# Side-chain requirements at a nanobody interface with FliL

A tyrosine stands out on the helical surface of the flagellar protein FliL, where CDR1, CDR2 and the framework of the starting nanobody all meet it. Around it, aliphatic side chains mix with glutamates and glutamines. All structures and binding effects described here are computed, and none has been measured.

Target sequence: MRIANYLLVMLLALTPWAMAEEGTEQGAQSAITDRYGYYGLEPEIVTNYVTDTSRLGYIRVSIELMLEDANNIAIVEHHAPLIRSTIIEILGEQEKEKIQSLTGREEIRRYCFETVNQLLEQEVGQPLLVNLLFTKFLYQ

Starting nanobody: QLQLVESGGGLVQAGGSMRLSCAASRNIIIYTMGWHRQAPGKQRELVAKIRLTKTSYADSVKGRFTISRDNTKNTVYLQMNSLKVEDTAVYYCAALYRFSDSYYWGQGTQVTVSS

Backbone model:
């Protein structure tokens, strides 16, 4: 009688939705925790650099952060201002020749990635990124 | 806590070269790393610092000293060339995190330049 009442109450509160949702939630939670997360830094970064002439050059950079665990997106979003400001600082230190070459761009990307992961390790106790992508990198 | 250990000091003749190393207990890429020195009877002074890719030097060492780092080894270096007797001091490795007013210090390494 008491076991049947618990099963009936469990069936009303849990059976169609809980068994399906429990299986779906376990599958969905497992799928979410097994998926990479992506966080785009917005707005895109626009910064000046000095060319060999007296004209100011511009770079426009869009950045996508790739997380090992999509459940950490909220943590990365919380630290986005620190991450963004650090990337701006790194870009502003680069020489024109490095910005304008494919090899130089890849070196800058790797440096940003390593630096941001170390910031996250300092702030939250572990690196959260598996990659940092320049989805746009334009100069003029 | 970040720990810093200096090495590479010793006795060297004037005009000679020496390389100091500073081993950190964790990755240093996010720190401003620096070398300071204290000669006998003098105040500790900044010699060189590095943050990200930007370096700066005291006027007395420009052109002779080079600060560098290897983030994969958690190590900062000070290459000292054309050493002078006035470079004789205890050299300290220092680290500063961007939002802290507090430095982390090593215990120092003695550099003695003889004429």
């Amino acid at each position: 009688m008491r076991i049947a009442n618990y099963l009936l109450v469990m069936l009303l509160a849990l059976t169609p939705w809980a068994m399906a949702e429990e299986g779906t939630e376990q599958g969905a939670q497992s799928a979410i925790t097994d998926r990479y997360g992506y966080y785009g830094l917005e707005p895109e970064i626009v910064t000046n650099y000095v060319t060999d002439t007296s004209r100011l050059g511009y770079i426009r950079v869009s950045i996508e952060l790739m997380l090992e665990d999509a459940n950490n997106i909220a943590i990365v979003e919380h630290h986005a201002p620190l991450i963004r400001s650090t990337i701006i600082e790194i870009l502003g230190e680069q020489e024109k020749e490095k910005i304008q070459s494919l090899t130089g761009r890849e070196e800058i990307r790797r440096y940003c990635f390593e630096t941001v992961n170390q910031l996250l390790e300092q702030e939250v106790g572990q690196p959260l990124l598996v990659n940092l992508l320049f989805t746009k990198f334009l100069y003029q | 806590q970040l720990q810093l250990v200096e090495s590479g000091g010793g006795l060297v003749q004037a005009g000679g070269s020496m390389r100091l190393s500073c081993a950190a207990s964790r990755n240093i890429i996010i720190y401003t790393m620096g070398w300071h020195r204290q000669a006998p009877g003098k105040q500790r002074e900044l010699v060189a610092k590095i943050r990200l890719t930007k370096t700066s030097y005291a006027d007395s060492v420009k052109g002779r000293f080079t600060i560098s780092r290897d983030n994969t080894k958690n190590t900062v270096y000070l290459q000292m060339n054309s050493l002078k007797v006035e470079d004789t001091a205890v050299y300290y490795c220092a680290a500063l995190y961007r939002f802290s007013d507090s430095y982390y210090w090593g215990q120092g390494t003695q550099v003695t330049v003889s004429s």

Numbering is sequential along each chain and follows no antibody scheme. The tyrosine is target Y111. Each trial modifies the best design so far, called the reference, and is judged against it.

## The contacts at target E123 and E93

Trial 1, Y97→L in CDR3, is predicted to be severely damaging. Binder Y97 rests against target Q122 and hydrogen-bonds to target E123. Leucine has neither the ring nor the hydroxyl, and the variant cannot be placed reliably on FliL.

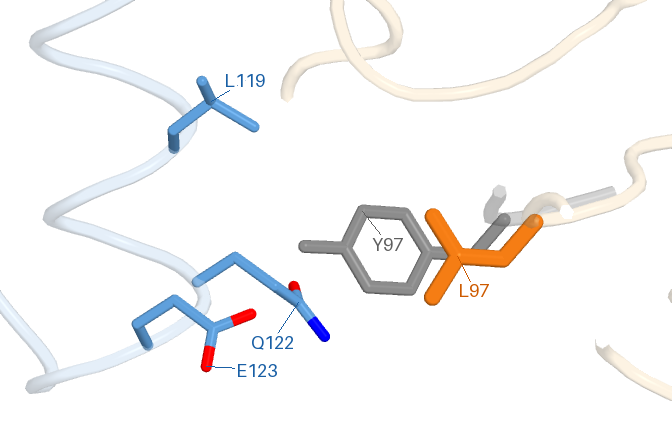
Y97→L is overlaid on the reference pose near target L119, Q122 and E123, with the old side chain gray, the new one orange and target residues blue. Here and below, any dashes link polar atoms that lie close in one sampled model; a bond that most other predictions lack is treated as absent in the text.

In trial 2, T53→L in CDR2 is expected to enhance affinity, and the variant becomes the reference. Leucine gives up threonine's side-chain hydrogen bond to target E93 but keeps the backbone one, and lies against target E93 and Y111. Binder L52 loses its E93 contact. The larger nonpolar surface may outweigh these losses.

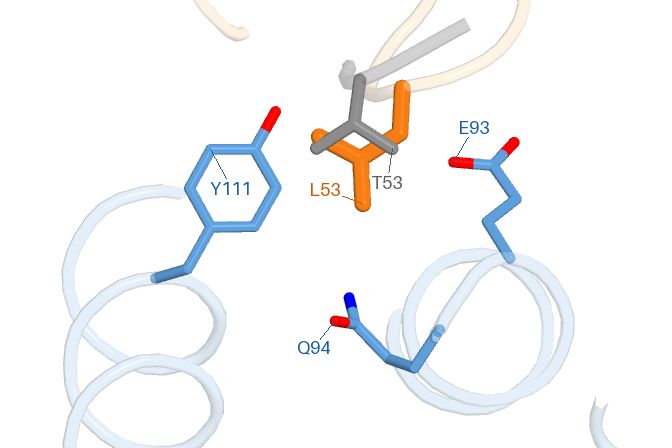
T53→L is shown with target E93, Q94 and Y111.

Trial 3 tests Y97→N, which is expected to reduce affinity sharply. No dependable pose emerges. Asparagine can donate a hydrogen bond, but is probably too short to reach target E123 as tyrosine does.

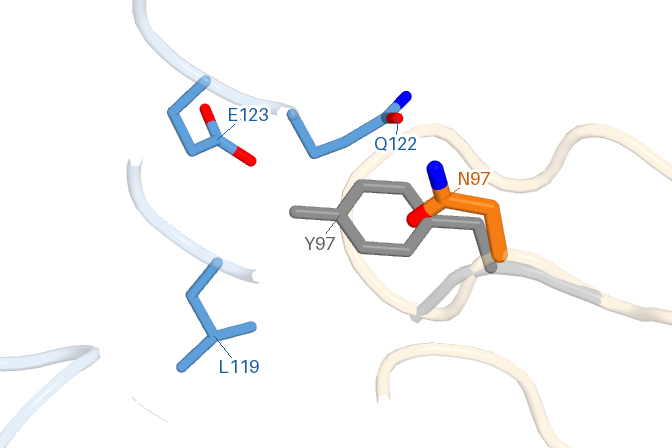
Y97→N is overlaid on the reference pose near target L119, Q122 and E123.

## CDR1 and CDR3 along target Y111 to E123

The replacements of trial 4, I29→Y + I30→S + K54→H, are predicted to be highly damaging, and leave the pose uncertain. In CDR1, I29 contacts target Y111, E114, T115 and Q118, while I30 covers target Q118, L119 and Q122. Binder K54 only grazes target E93. Enlarging one isoleucine and shrinking the other plausibly spoils the fit, though no replacement is isolated.

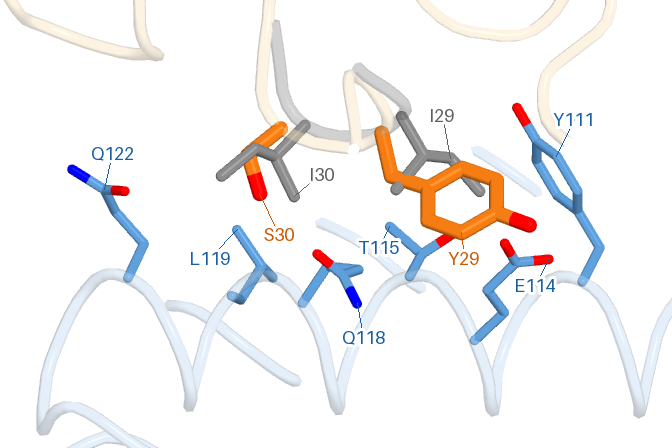
I29→Y + I30→S is overlaid on the reference pose along target Y111, T115, Q118, L119 and Q122.

For trial 5, R26→P + K54→G + R98→K, a large reduction in affinity is expected, with no reliable pose. Binder R26 and K54 merely brush target Q122 and E93, respectively, whereas binder R98 contacts target L82 and forms a salt bridge with target E123. Proline and glycine could alter loop shape, or lysine could miss that bridge.

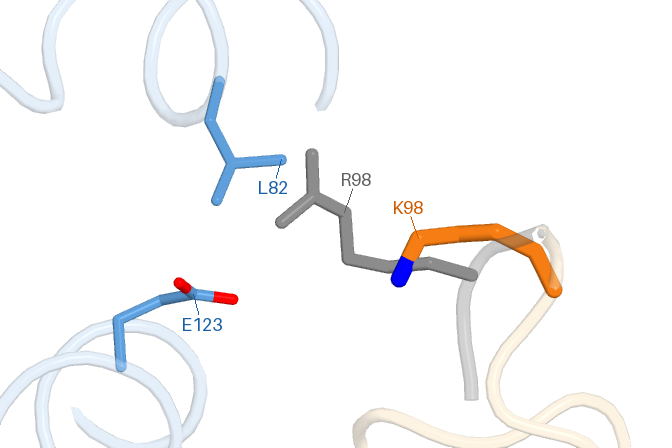
R98→K is overlaid on the reference pose beside target L82 and E123.

Trial 6, Y97→F + R98→K, is predicted to be damaging. Phenylalanine sits against target L119, Q122 and E123 but lacks the hydrogen-bonding hydroxyl. Lysine pairs with target E89 in place of arginine's contacts with L82 and E123. Binder Y31 gains a hydrogen bond to target Q122 and binder F99 reaches target L82, apparently too little to offset two lost polar links to E123.

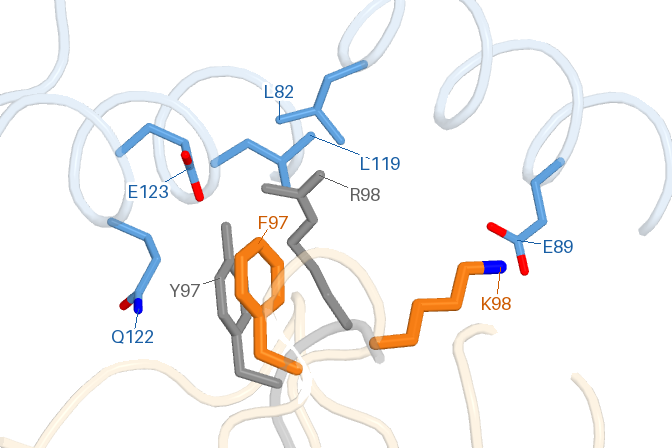
Y97→F + R98→K is shown with target L82, E89, L119, Q122 and E123.

## CDR2 at target E89 and E93

In trial 7, L53→R + K54→R is expected to reduce affinity greatly. The variant has no convincing pose despite adding positive charge near target glutamates. Arginine may fit poorly where leucine lies against target E93 and Y111.

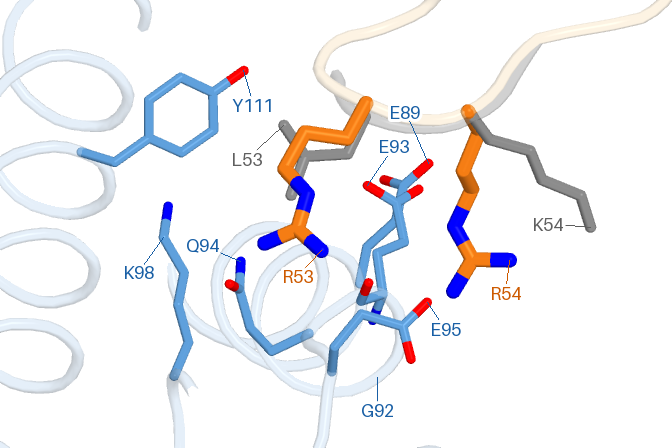
L53→R + K54→R is overlaid on the reference pose near target E89, E93, Q94 and Y111.

Trial 8 pairs R51→L + K54→T and is predicted to be severely damaging. Binder R51 forms a salt bridge with target E89, which leucine cannot do. Removing two positive charges beside this acidic patch may explain why the pose is unresolved.

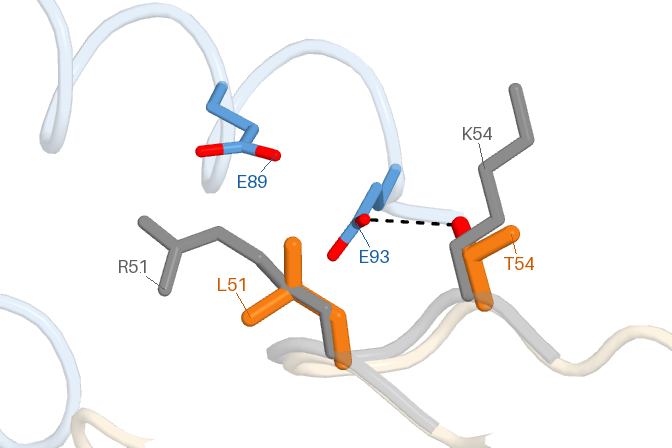
R51→L + K54→T is shown with target E89 and E93.

## The three loops and their margins

Trial 9, I30→V + K54→R, is predicted to be advantageous, and both replacements enter the reference. Valine keeps the contacts with target Q118 and L119 but leaves target Q122, which now hydrogen-bonds to binder Y31. Binder R54 only skims target E93, and framework R69 loses its hydrogen bond to target Y111. The smaller valine may make room for the Y31 bond, but neither replacement is tested alone.

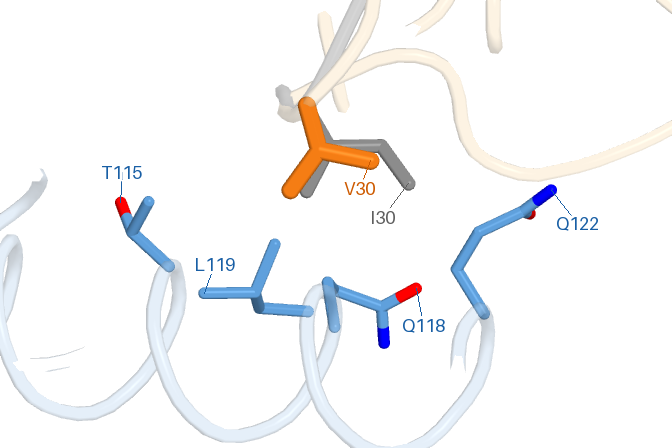
I30→V is shown with target T115, Q118, L119 and Q122.

D101→P, in trial 10, is predicted to be tolerated, with essentially no change, and is not retained. Neither residue makes a lasting target contact from this CDR3 position.

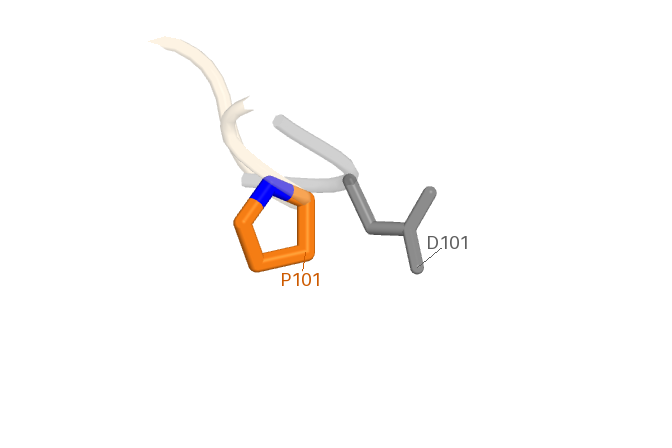
D101→P is shown with no target residue close enough to draw.

With R51→Y + L53→V, trial 11 is expected to reduce affinity substantially and yields no trustworthy pose. Tyrosine cannot reproduce the salt bridge to target E89, and valine has less reach than leucine toward target E93 and Y111. Either could contribute.

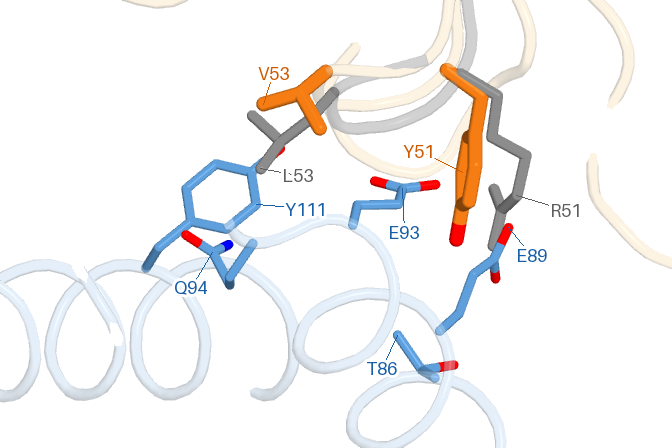
R51→Y + L53→V is overlaid on the reference pose near target E89, E93 and Y111.

Trial 12, N27→R in CDR1, is predicted to be highly damaging. Both side chains lie against target Q118, and binder R54 gains contact with target E93, so the contacts do not explain the result.

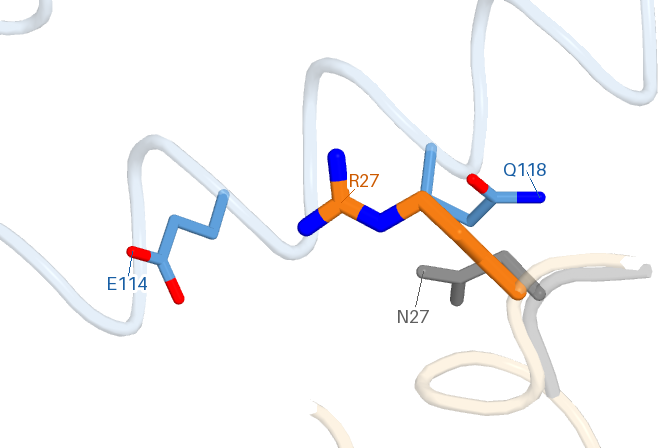
N27→R is shown with target E114 and Q118.

Trial 13 repeats Y97→L on the current reference, and affinity is again expected to fall steeply. Without tyrosine's ring against target Q122 and E123 and its hydrogen bond to the latter, no reliable pose is found.

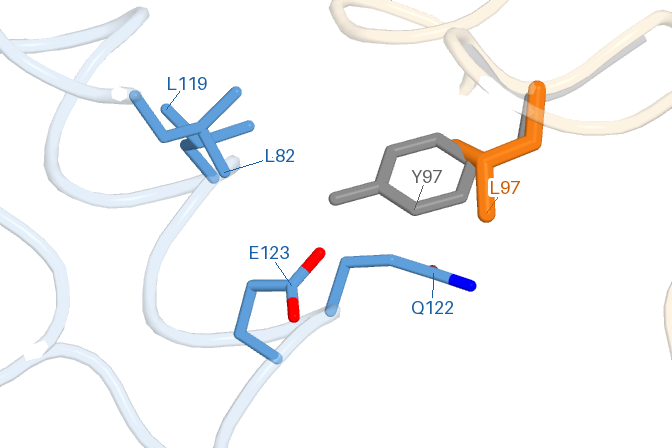
Y97→L is overlaid on the reference pose near target L82, L119, Q122 and E123.

## The surface around target I90 and Y111

In trial 14, I29→H + L53→F + R54→D is predicted to be severely damaging. The pose shifts: histidine hydrogen-bonds to target E89, phenylalanine scarcely reaches target E93, and aspartate makes no stable contact. Binder R26 gains a salt bridge to target E121, and binder N27 moves from target Q118 to Y111 and T115. Lost packing on target L119 and I90, the lost backbone bond to E93 and charge repulsion may all outweigh these gains.

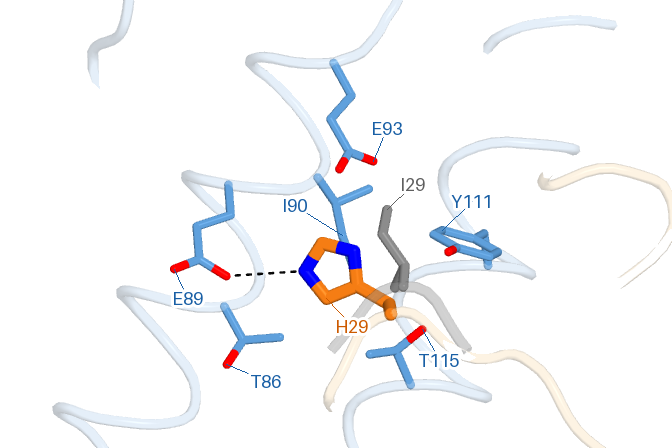
I29→H is shown near target E89, I90, Y111 and T115, with the old binder overlaid on the new pose.

Trial 15, M33→V + L52→F + S100→R, is expected to enhance affinity, and all three are carried forward. In CDR2, phenylalanine keeps leucine's contacts with target E89, I90 and Y111 and adds T86, E93 and T115. In CDR3, R100 takes over the salt bridge to target E123 from R98, and F99 takes over target L82. Binder R51 and R54 gain packing, binder L53 leaves target Y111, and position 33 makes no steady contact. The broader ring and the new bridge are both plausible causes.

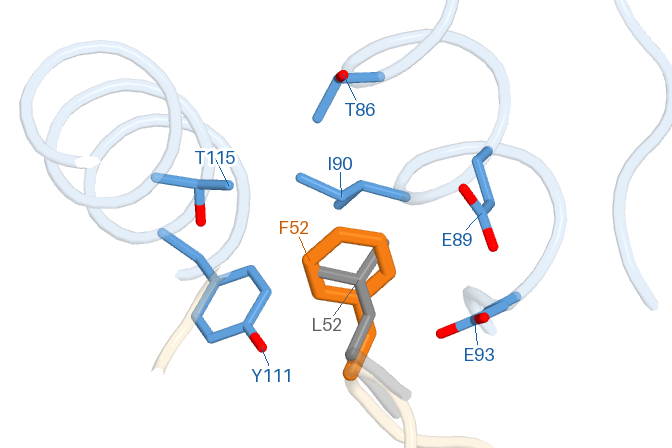
L52→F is shown with target T86, E89, I90, E93, Y111 and T115.

Trial 16, V30→Y + F52→D, is expected to reduce affinity sharply, and its pose is indeterminate. Aspartate removes the ring's broad contact and puts negative charge near target E89 and E93, while tyrosine may crowd target Q118 and L119.

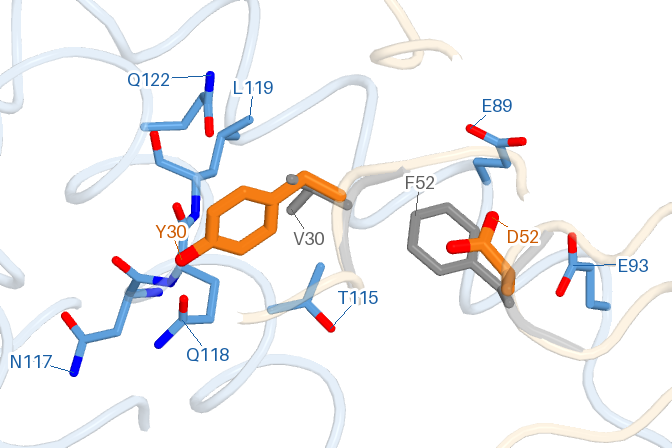
V30→Y + F52→D is overlaid on the reference pose near target E89, E93, Q118 and L119.

## The whole interface

The best design is that of trial 15, carrying I30→V + M33→V + L52→F + T53→L + K54→R + S100→R. It is predicted to bind far better than the starting nanobody, with moderate confidence in the modelled interface.

Final nanobody: QLQLVESGGGLVQAGGSMRLSCAASRNIIVYTVGWHRQAPGKQRELVAKIRFLRTSYADSVKGRFTISRDNTKNTVYLQMNSLKVEDTAVYYCAALYRFRDSYYWGQGTQVTVSS

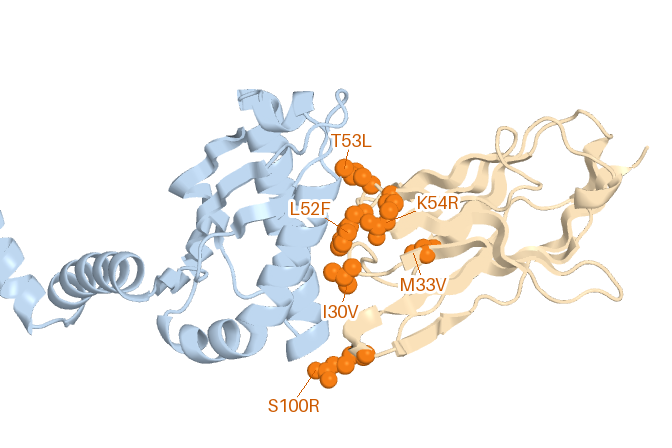
The final complex shows the target in pale blue, the binder in pale orange and side chains that differ from the start as orange spheres.

The predictions favor nonpolar packing flanked by positive charge. In CDR1, aliphatic I29 and V30 cover the target helix from Y111 to L119, and binder Y31 hydrogen-bonds to target Q122. In CDR2, aromatic F52 spans target I90 and Y111, and L53 keeps a backbone hydrogen bond to target E93. Binder arginines pair with target glutamates: R51 with E89, R54 with E89 and E93, and R100 with E123. Binder position 97 favors tyrosine, which offers both a ring and a hydroxyl to target E123.

The predictions disfavor leucine or asparagine at binder position 97 and arginine at 27. On the weaker evidence of combined replacements, they also disfavor removing R51, placing rings at 29 or 30, and introducing acidic side chains at 52 or 54.